The target is a DUF4911 domain-containing protein from Desulfogranum: MKKEVFNATTYTIYLRVRKEKIGWLKFIIEGYDGLATLSTLSVSEGLIKIWTTHSSLAQLFALLNAVAGEVTPFPTPTHVAPLG

The starting binder is an antibody Fv: VH: DVQLQESGPSLVKPSQTLSLTCSVTGDSINIGRWSWIRKFPGNRLEYMGYVKRSGRTGYNPSLKSRISITRDTSKNQYYLDLNSVTTEDTATYYCANLEFSYWGQGTLVTVSA VL: DIVLTQSPATLSVTPGNSVSLSCRASQSVEGMLHWYQQKSHESPRLLIKAADDRASGIPSRFSGSGSGTDFTLSINSVETEDFGMYFCQQLYSSPLTFGGGTKLEIK

Predicted complex (target, then binder):
């Protein structure tokens, strides 16, 4: 349940994963309603972008912590890039 | 811990609707999607489809319009309805979570006159 | 539909020896392949997720490898509890599909 109804803040998280695991991570994320959107930035480098909302952030981080051994954080920019 | 359990009749007559319930305990909120799988005599497994907590579904095209998967979030249960069954629908039916890391015990449904 | 062909259909082994089970996909599934064990009258047990990630609680003698179309499940030093059916499953394309299985039996 969201904390606040009017929060329009979104977040972009950049990760490096083994390229073979991108599909599986996407499968898991898409299994949750409205959790996040995963975009592949570079297949060869294993770079992905995950876009999410404030209300989904805690659940997304819980998921990412559960798979932490399979992902390596990319040096992360902030969530301020293209907000809608 | 997460547990799934299938329930329903073990015998269904041809042309009837096969209806099963999967009861989920130990993980009731923020669960991704919930699947039905069946195993035919002869060890062939078939993925049937899923439902999400939101009610959205995805079905195996081989089951076309015969299949319906629904859920009741207040009971933490989801359901399989398979219409117009034939003896070829005789199988052990399983429910499973998003990651396929938890499966129910399976329930054998025999379709016979 | 993506067809998964498992070979051999039956594999006889003396406990203590090592074996490899094969799963071949009719087209690339990248790394999206699970391995399961199923003993008589039990549900499938997830062994390996996403080609090479051992599932929680699975002994280290089980390992998976491969990507694309060719995948292998390896069992080092087979124990008597390991006998049963082994299935692969692809999660790359709907509908999700399973292989026909390999029966691992005592020699």
């Amino acid at each position: 349940m969201k904390k606040e109804v009017f929060n329009a803040t979104t977040y972009t998280i950049y990760l490096r994963v083994r390229k073979e695991k991108i599909g599986w991570l996407k499968f898991i994320i898409e299994g949750y309603d409205g959790l996040a959107t995963l975009s592949t930035l570079s297949v060869s480098e294993g770079l992905i972008k995950i876009w999410t909302t404030h209300s989904s952030l805690a659940q997304l981080f819980a998921l990412l912590n559960a798979v932490a051994g399979e992902v390596t954080p990319f040096p992360t920019p902030t969530h301020v890039a293209p907000l809608g | 811990d997460v547990q799934l359990q299938e329930s329903g009749p073990s015998l269904v007559k041809p042309s009837q609707t096969l209806s099963l319930t999967c009861s989920v305990t130990g993980d009731s909120i923020n669960i991704g999607r919930w699947s039905w799988i069946r195993k035919f005599p002869g060890n062939r497994l078939e993925y049937m489809g899923y439902v999400k907590r939101s009610g959205r579904t995805g079905y195996n095209p081989s089951l076309k319009s015969r299949i319906s998967i629904t859920r009741d979030t207040s009971k933490n249960q989801y359901y399989l309805d398979l219409n117009s069954v034939t003896t070829e629908d005789t199988a052990t039916y399983y429910c499973a979570n998003l990651e396929f890391s938890y499966w129910g015990q399976g329930t054998l449904v025999t379709v016979s006159a | 539909d993506i067809v998964l062909t498992q070979s051999p259909a039956t594999l006889s082994v003396t406990p203590g020896n090592s074996v490899s089970l094969s799963c071949r996909a009719s087209q690339s599934v990248e790394g999206m392949l699970h391995w399961y064990q199923q003993k008589s009258h039990e549900s499938p047990r997830l062994l390996i997720k996403a080609a090479d990630d051992r599932a929680s609680g699975i002994p280290s003698r089980f390992s998976g490898s491969g990507s694309g179309t060719d995948f292998t499940l390896s069992i080092n030093s087979v124990e008597t509890e390991d006998f049963g059916m082994y299935f692969c499953q692809q999660l790359y394309s709907s509908p999700l599909t399973f292989g026909g299985g390999t029966k691992l039996e005592i020699k």

The site is largely helical. The target's Trp24, Phe27 and Ile28 form a hydrophobic patch, flanked by Arg18, Glu20 and Lys21 on one side and Gly31, Tyr32 and Asp33 on the other. Binder residues are marked heavy or light and numbered sequentially along each chain; unmarked residues belong to the target. However plausible they seem, all structures and binding effects here are computed, not measured.

Heavy Leu98, in CDR-H3, rests against the target's Phe27, Ile28, Gly31 and Tyr32. Is complex formation favoured or disfavoured by heavy Leu98 to Asn?

Prediction: Disfavoured. Asparagine keeps only the Tyr32 contact. Hydrogen bonds appear nearby, including one from heavy Glu99 to Tyr32, but apparently do not repay the lost hydrophobic packing. The starting design remains the current lead.

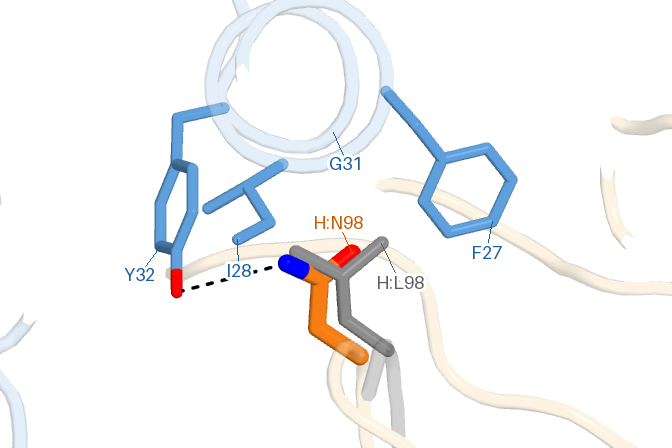
Heavy Leu98 to Asn beside Phe27, Ile28, Gly31 and Tyr32, with the old side chain gray, the new one orange and target residues blue. Dashes in these pictures mark polar contacts in a single prediction; some don't hold up in repeat predictions, and the text doesn't count them.

Heavy Ile29 and heavy Asn30, in CDR-H1, have no lasting contact with the target. Would I regret ordering heavy Ile29 to Ser with heavy Asn30 to Lys?

Prediction: No, modelled binding improves, and both substitutions enter the current lead. The serine makes no steady contact and the lysine only grazes Tyr32 and Gln59, so the contacts do not explain the gain.

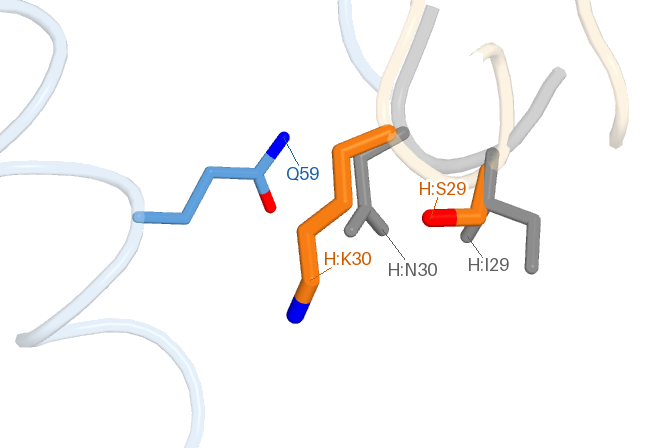
Heavy Ile29 to Ser and heavy Asn30 to Lys, with the target's Gln59.

Heavy Phe100 brushes Phe27, while light Gly31, in CDR-L1, just reaches Glu20. Would heavy Phe100 to Glu with light Gly31 to Tyr count as affinity-maturing?

Prediction: No, computed affinity stays about flat, and neither is kept. The tyrosine lies against Glu20, but the glutamate finds no steady partner. Heavy Lys52 gains a salt bridge to Asp33 while backbone hydrogen bonds to the target's Gly31 and Asp33 disappear, so gains and losses may cancel.

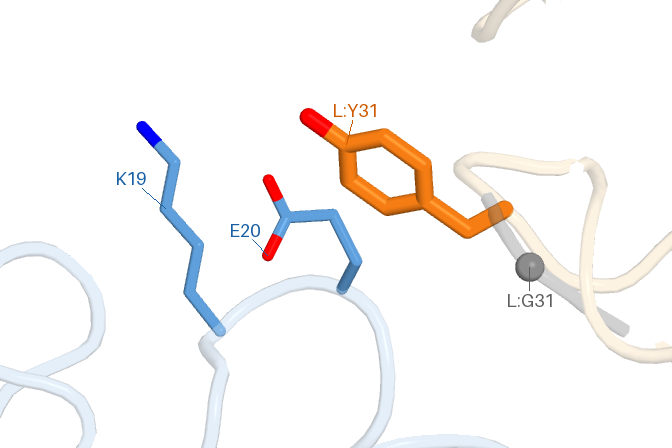
Light Gly31 to Tyr, with the target's Lys19 and Glu20.

Heavy Glu99 sits against Ile28, and light His34 against Trp24. Should I expect heavy Glu99 to Val with light His34 to Tyr to leave binding intact, or change it?

Prediction: Expect a change for the worse, so the current lead stands. Valine contacts Phe27 and Ile28, and tyrosine adds a hydrogen bond to Trp24. However, heavy Leu98 loses Phe27, and backbone bonds to the target's Gly31 and Asp33 break. Attractive local contacts may come at the expense of the neighbours' fit.

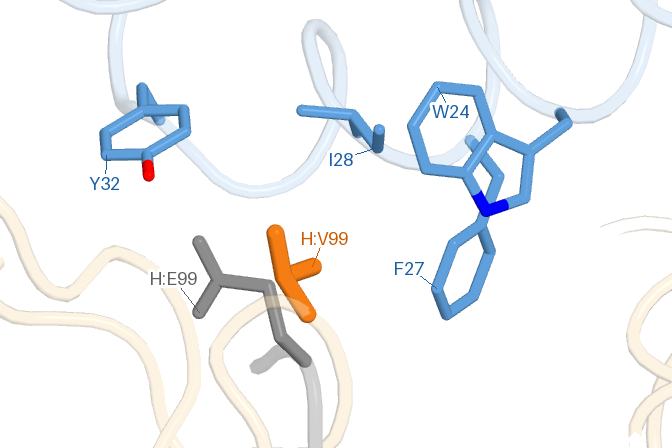
Heavy Glu99 to Val, with the target's Trp24, Phe27, Ile28 and Tyr32.

In the current lead, heavy Leu98 still touches the target's Phe27, Ile28, Gly31 and Tyr32. Would you expect heavy Leu98 to Asn to destabilise this complex?

Prediction: No, the complex is predicted to be stabilised, and the substitution is kept. Asparagine again contacts Tyr32, but now also hydrogen-bonds to the backbone of Ile28, which it does not do in the first step. Heavy Ser29 and heavy Lys30 are the only sequence differences, so they may let the loops settle where the amide finds a partner. A substitution's value can depend on its background.

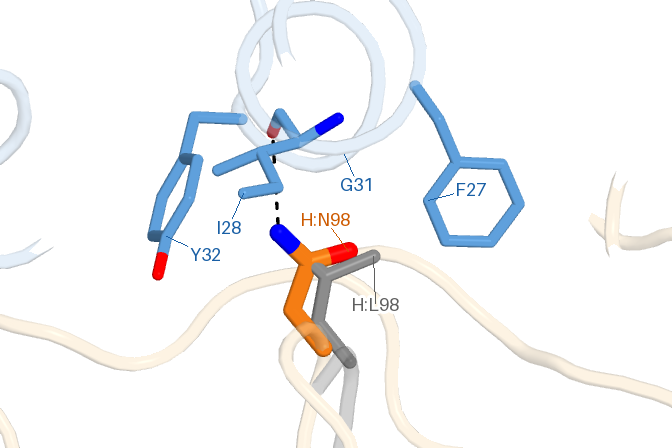
Heavy Leu98 to Asn, with the target's Phe27, Ile28, Gly31 and Tyr32.

Heavy Arg33 lies against the target's Phe27 and Gly31 and hydrogen-bonds to both backbones; heavy Asn98 engages Ile28 and Tyr32. Do heavy Arg33 to Lys and heavy Asn98 to Tyr together favour or disfavour complex formation?

Prediction: They strongly disfavour it and are dropped. The binder can no longer be placed reliably on the target. Lysine lacks arginine's flat, hydrogen-bonding guanidinium group, and tyrosine may be too large for the asparagine's space; either could be responsible.

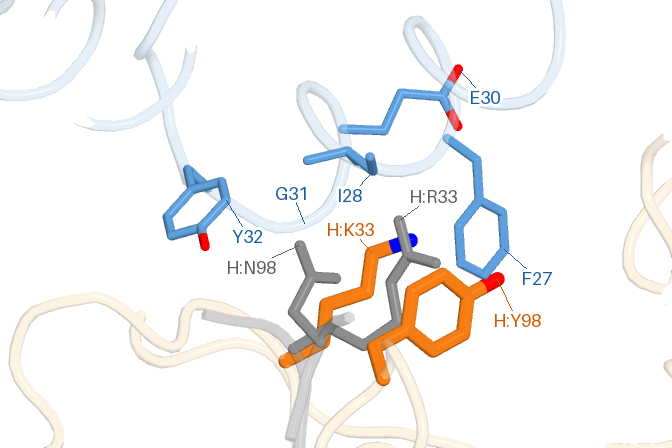
Heavy Arg33 to Lys and heavy Asn98 to Tyr, with the target's Phe27, Ile28, Glu30, Gly31 and Tyr32.

Heavy Ser54, in CDR-H2, hydrogen-bonds to Asp33 through both backbone and side chain, and heavy Phe100 now leans on Phe27. Is heavy Ser54 to Asp with heavy Phe100 to Leu an order I would regret?

Prediction: Probably; modelled binding gets far worse, and the current lead stays. Aspartate keeps the backbone bond but replaces the hydroxyl with a negative charge beside Asp33, while leucine loses Phe27. Repulsion and lost aromatic packing could both contribute.

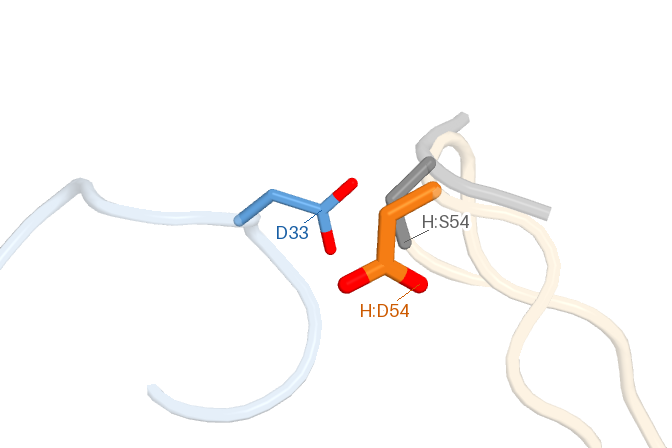
Heavy Ser54 to Asp, with the target's Asp33.

Light Leu91, in CDR-L3, nestles against Trp24 and Phe27. Would light Leu91 to Pro mature affinity?

Prediction: No, predicted affinity is about the same, and leucine stays. Proline touches both aromatic rings too, suggesting that either nonpolar side chain serves here. A new salt bridge between light Lys49 and Glu70 brings no evident benefit.

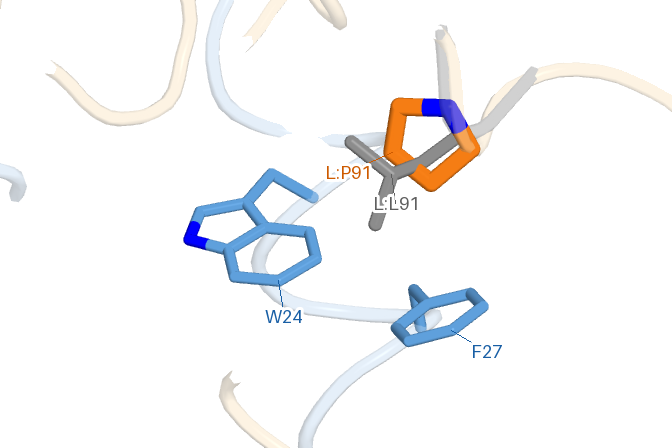
Light Leu91 to Pro, with the target's Trp24 and Phe27.

Heavy Arg53 hydrogen-bonds to Asp33 through its own backbone. Should heavy Arg53 to Glu leave binding intact, or change it?

Prediction: Computed binding is left essentially intact, and the current lead is unchanged. The backbone bond survives. Reversing the charge probably matters little because neither side chain engages the target.

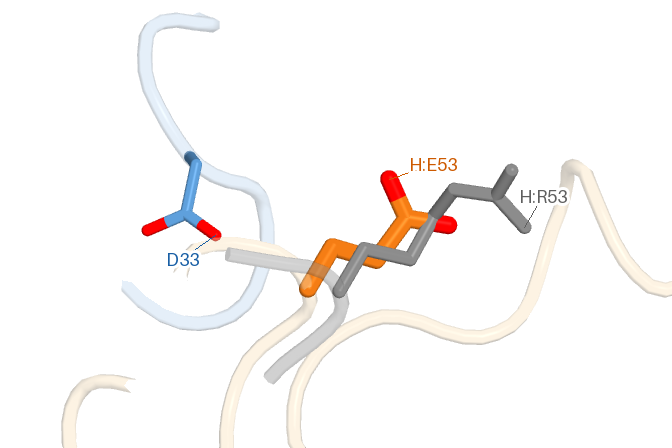
Heavy Arg53 to Glu, with the target's Asp33.

Heavy Asn98 bonds to the Ile28 backbone and touches Tyr32, while heavy Glu99 touches Ile28 and bonds to Tyr32. Would heavy Asn98 to Glu with heavy Glu99 to Ser destabilise the complex?

Prediction: Yes, the modelled complex is greatly destabilised, and the pair is discarded. The new glutamate rests on Ile28 and the serine hardly reaches it, with both hydrogen bonds gone. Unlike an amide, a charged carboxylate cannot donate a hydrogen bond to a backbone carbonyl, which may explain part of the loss.

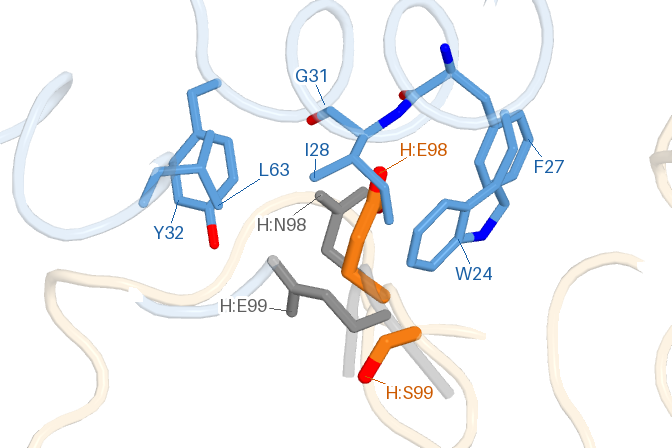
Heavy Asn98 to Glu and heavy Glu99 to Ser, with target residues including Phe27, Ile28 and Tyr32.

Heavy Arg33 holds the target's Phe27 and Gly31, whereas light Asp53, in CDR-L2, only skims Lys21. Is complex formation favoured or disfavoured by heavy Arg33 to Lys with light Asp53 to Trp?

Prediction: Strongly disfavoured, so neither is kept. Tryptophan spreads over Trp24, Val67 and Glu70, but lysine retains only packing against the target's Gly31, without the hydrogen bonds. Both steps containing this lysine fare badly, which suggests that the arginine matters, though neither isolates it.

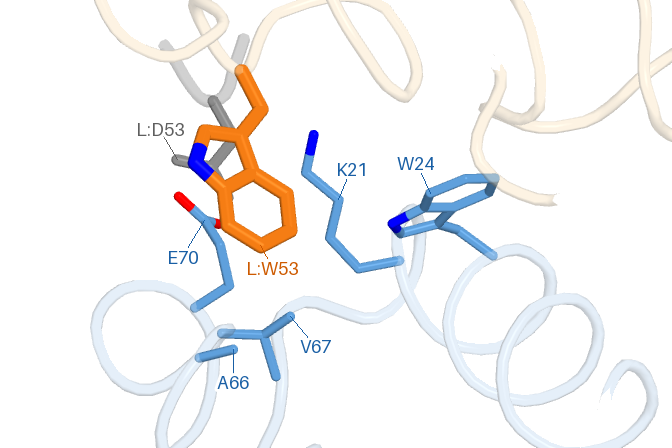
Light Asp53 to Trp, with target residues including Lys21, Trp24, Val67 and Glu70.

Heavy Asn98 meets the Ile28 backbone and Tyr32, and light Leu91 meets Trp24 and Phe27. Would I regret ordering heavy Asn98 to Lys with light Leu91 to Ile?

Prediction: Probably; expected binding is far worse, and the current lead holds. No trustworthy bound arrangement emerges. Since light position 91 tolerates proline, a long, charged lysine beside the hydrophobic patch is the likelier cause, although isoleucine is not tested alone.

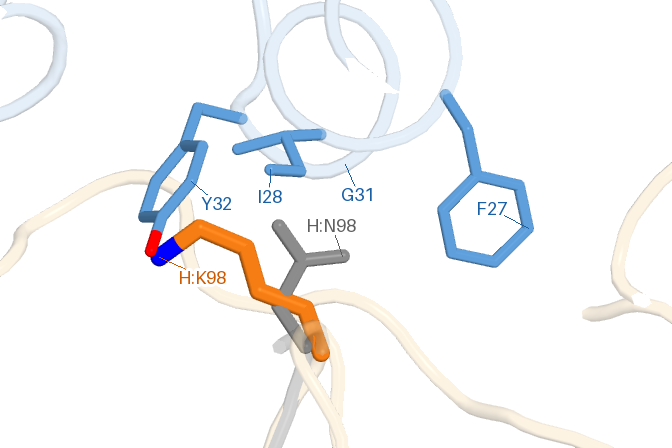
Heavy Asn98 to Lys, laid onto the earlier design's pose, with the target's Phe27, Ile28, Gly31 and Tyr32.

Heavy Arg53 makes its backbone bond to Asp33, and light Met32 covers Gly23 and Trp24. Would heavy Arg53 to Pro with light Met32 to Ala be considered affinity-maturing?

Prediction: Yes, predicted affinity improves, and both join the current lead. Proline, which has no backbone NH, gives up the bond and only grazes Asp33. Alanine keeps Trp24, and light Glu30 gains a hydrogen bond to the Gly23 backbone. The smaller side chain may let CDR-L1 settle closer, or proline may stiffen CDR-H2; their contributions cannot be separated.

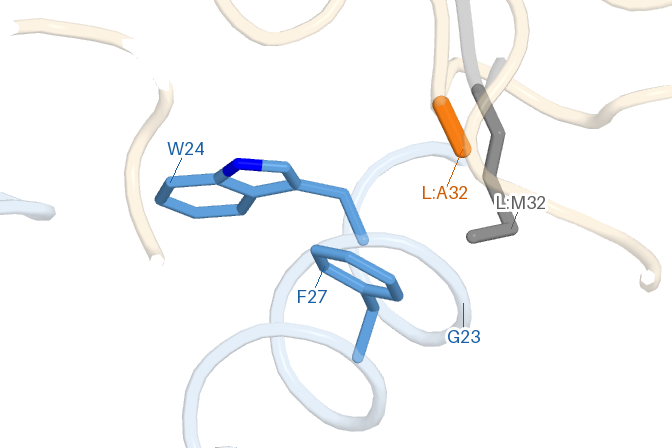
Light Met32 to Ala, with the target's Gly23, Trp24 and Phe27.

Heavy Gly32 faintly touches the target's Gly31 and Tyr32, and light Ala32 rests on Trp24. Should I expect heavy Gly32 to Asn with light Ala32 to Pro to preserve binding, or change it?

Prediction: Expect it to worsen, so both are set aside. Asparagine contacts Tyr32 and proline contacts Gly23 and Trp24, but heavy Asn98 loses Tyr32, and CDR-L1 loses hydrogen bonds to the Glu20 and Gly23 backbones. The added bulk or backbone restraint may displace useful neighbours.

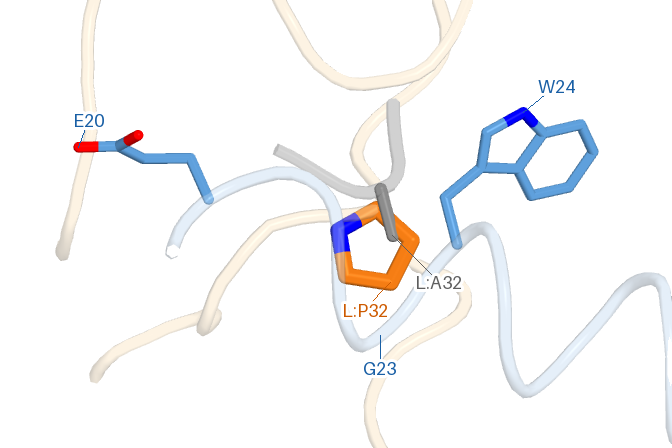
Light Ala32 to Pro, with the target's Glu20, Gly23 and Trp24.

Heavy Phe100 contacts Phe27, while light Ala50 sits against Lys21 and Trp24, its backbone hydrogen-bonded to Lys21. Would you expect heavy Phe100 to Tyr with light Ala50 to Asp to destabilise the complex?

Prediction: Yes, computed stability falls sharply, and neither is kept. The contacts persist and aspartate even adds a salt bridge to Lys21, so they do not explain the result. Burying a carboxylate or a hydroxyl beside the target's aromatic rings may cost too much in lost hydration.

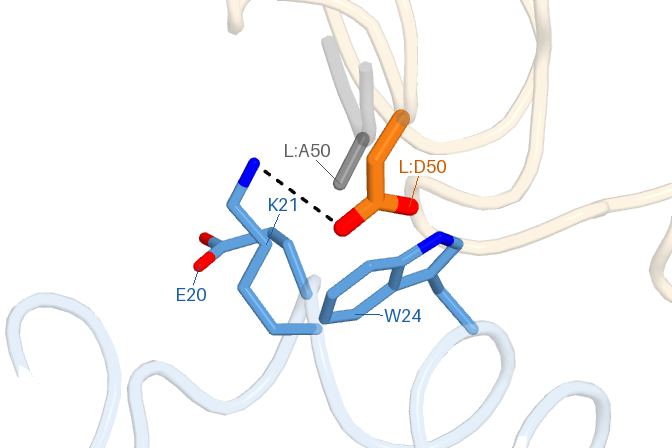
Light Ala50 to Asp, with the target's Glu20, Lys21 and Trp24.

The best design overall carries heavy Ile29 to Ser, heavy Asn30 to Lys, heavy Arg53 to Pro, heavy Leu98 to Asn and light Met32 to Ala. It is predicted to bind far better than the start, with a confidently modelled interface.

Its sequence is: VH: DVQLQESGPSLVKPSQTLSLTCSVTGDSSKIGRWSWIRKFPGNRLEYMGYVKPSGRTGYNPSLKSRISITRDTSKNQYYLDLNSVTTEDTATYYCANNEFSYWGQGTLVTVSA VL: DIVLTQSPATLSVTPGNSVSLSCRASQSVEGALHWYQQKSHESPRLLIKAADDRASGIPSRFSGSGSGTDFTLSINSVETEDFGMYFCQQLYSSPLTFGGGTKLEIK

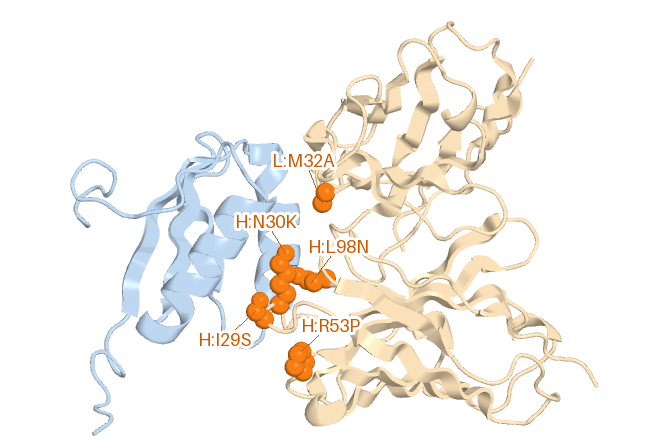
The final complex, with the target pale blue, the binder pale orange and side chains that differ from the start as orange spheres.

Against this target, the predictions favour nonpolar cover for the aromatic patch: heavy Phe100, light Leu91 and light Leu96 on Phe27, and small side chains, light Ala32 and light Ala50, on Trp24. Around it they favour hydrogen bonds to the target's backbone from heavy Arg33, heavy Lys52, light Glu30 and heavy Asn98, the last helping only once heavy Ser29 and heavy Lys30 are present. At the edges, heavy Glu99 bonds to Tyr32, the hydroxyl of heavy Ser54 suits Asp33, and acidic light Asp52 and light Asp53 pair with Lys21, the former also with Arg18. Heavy position 53 and light position 91 allow some variation.

Judging from paired substitutions, the predictions argue against bulky or charged residues at heavy position 98, lysine at heavy position 33, and aspartate at heavy position 54 or light position 50. They also give little reason to add contacts that cost the binder its existing backbone hydrogen bonds across the site.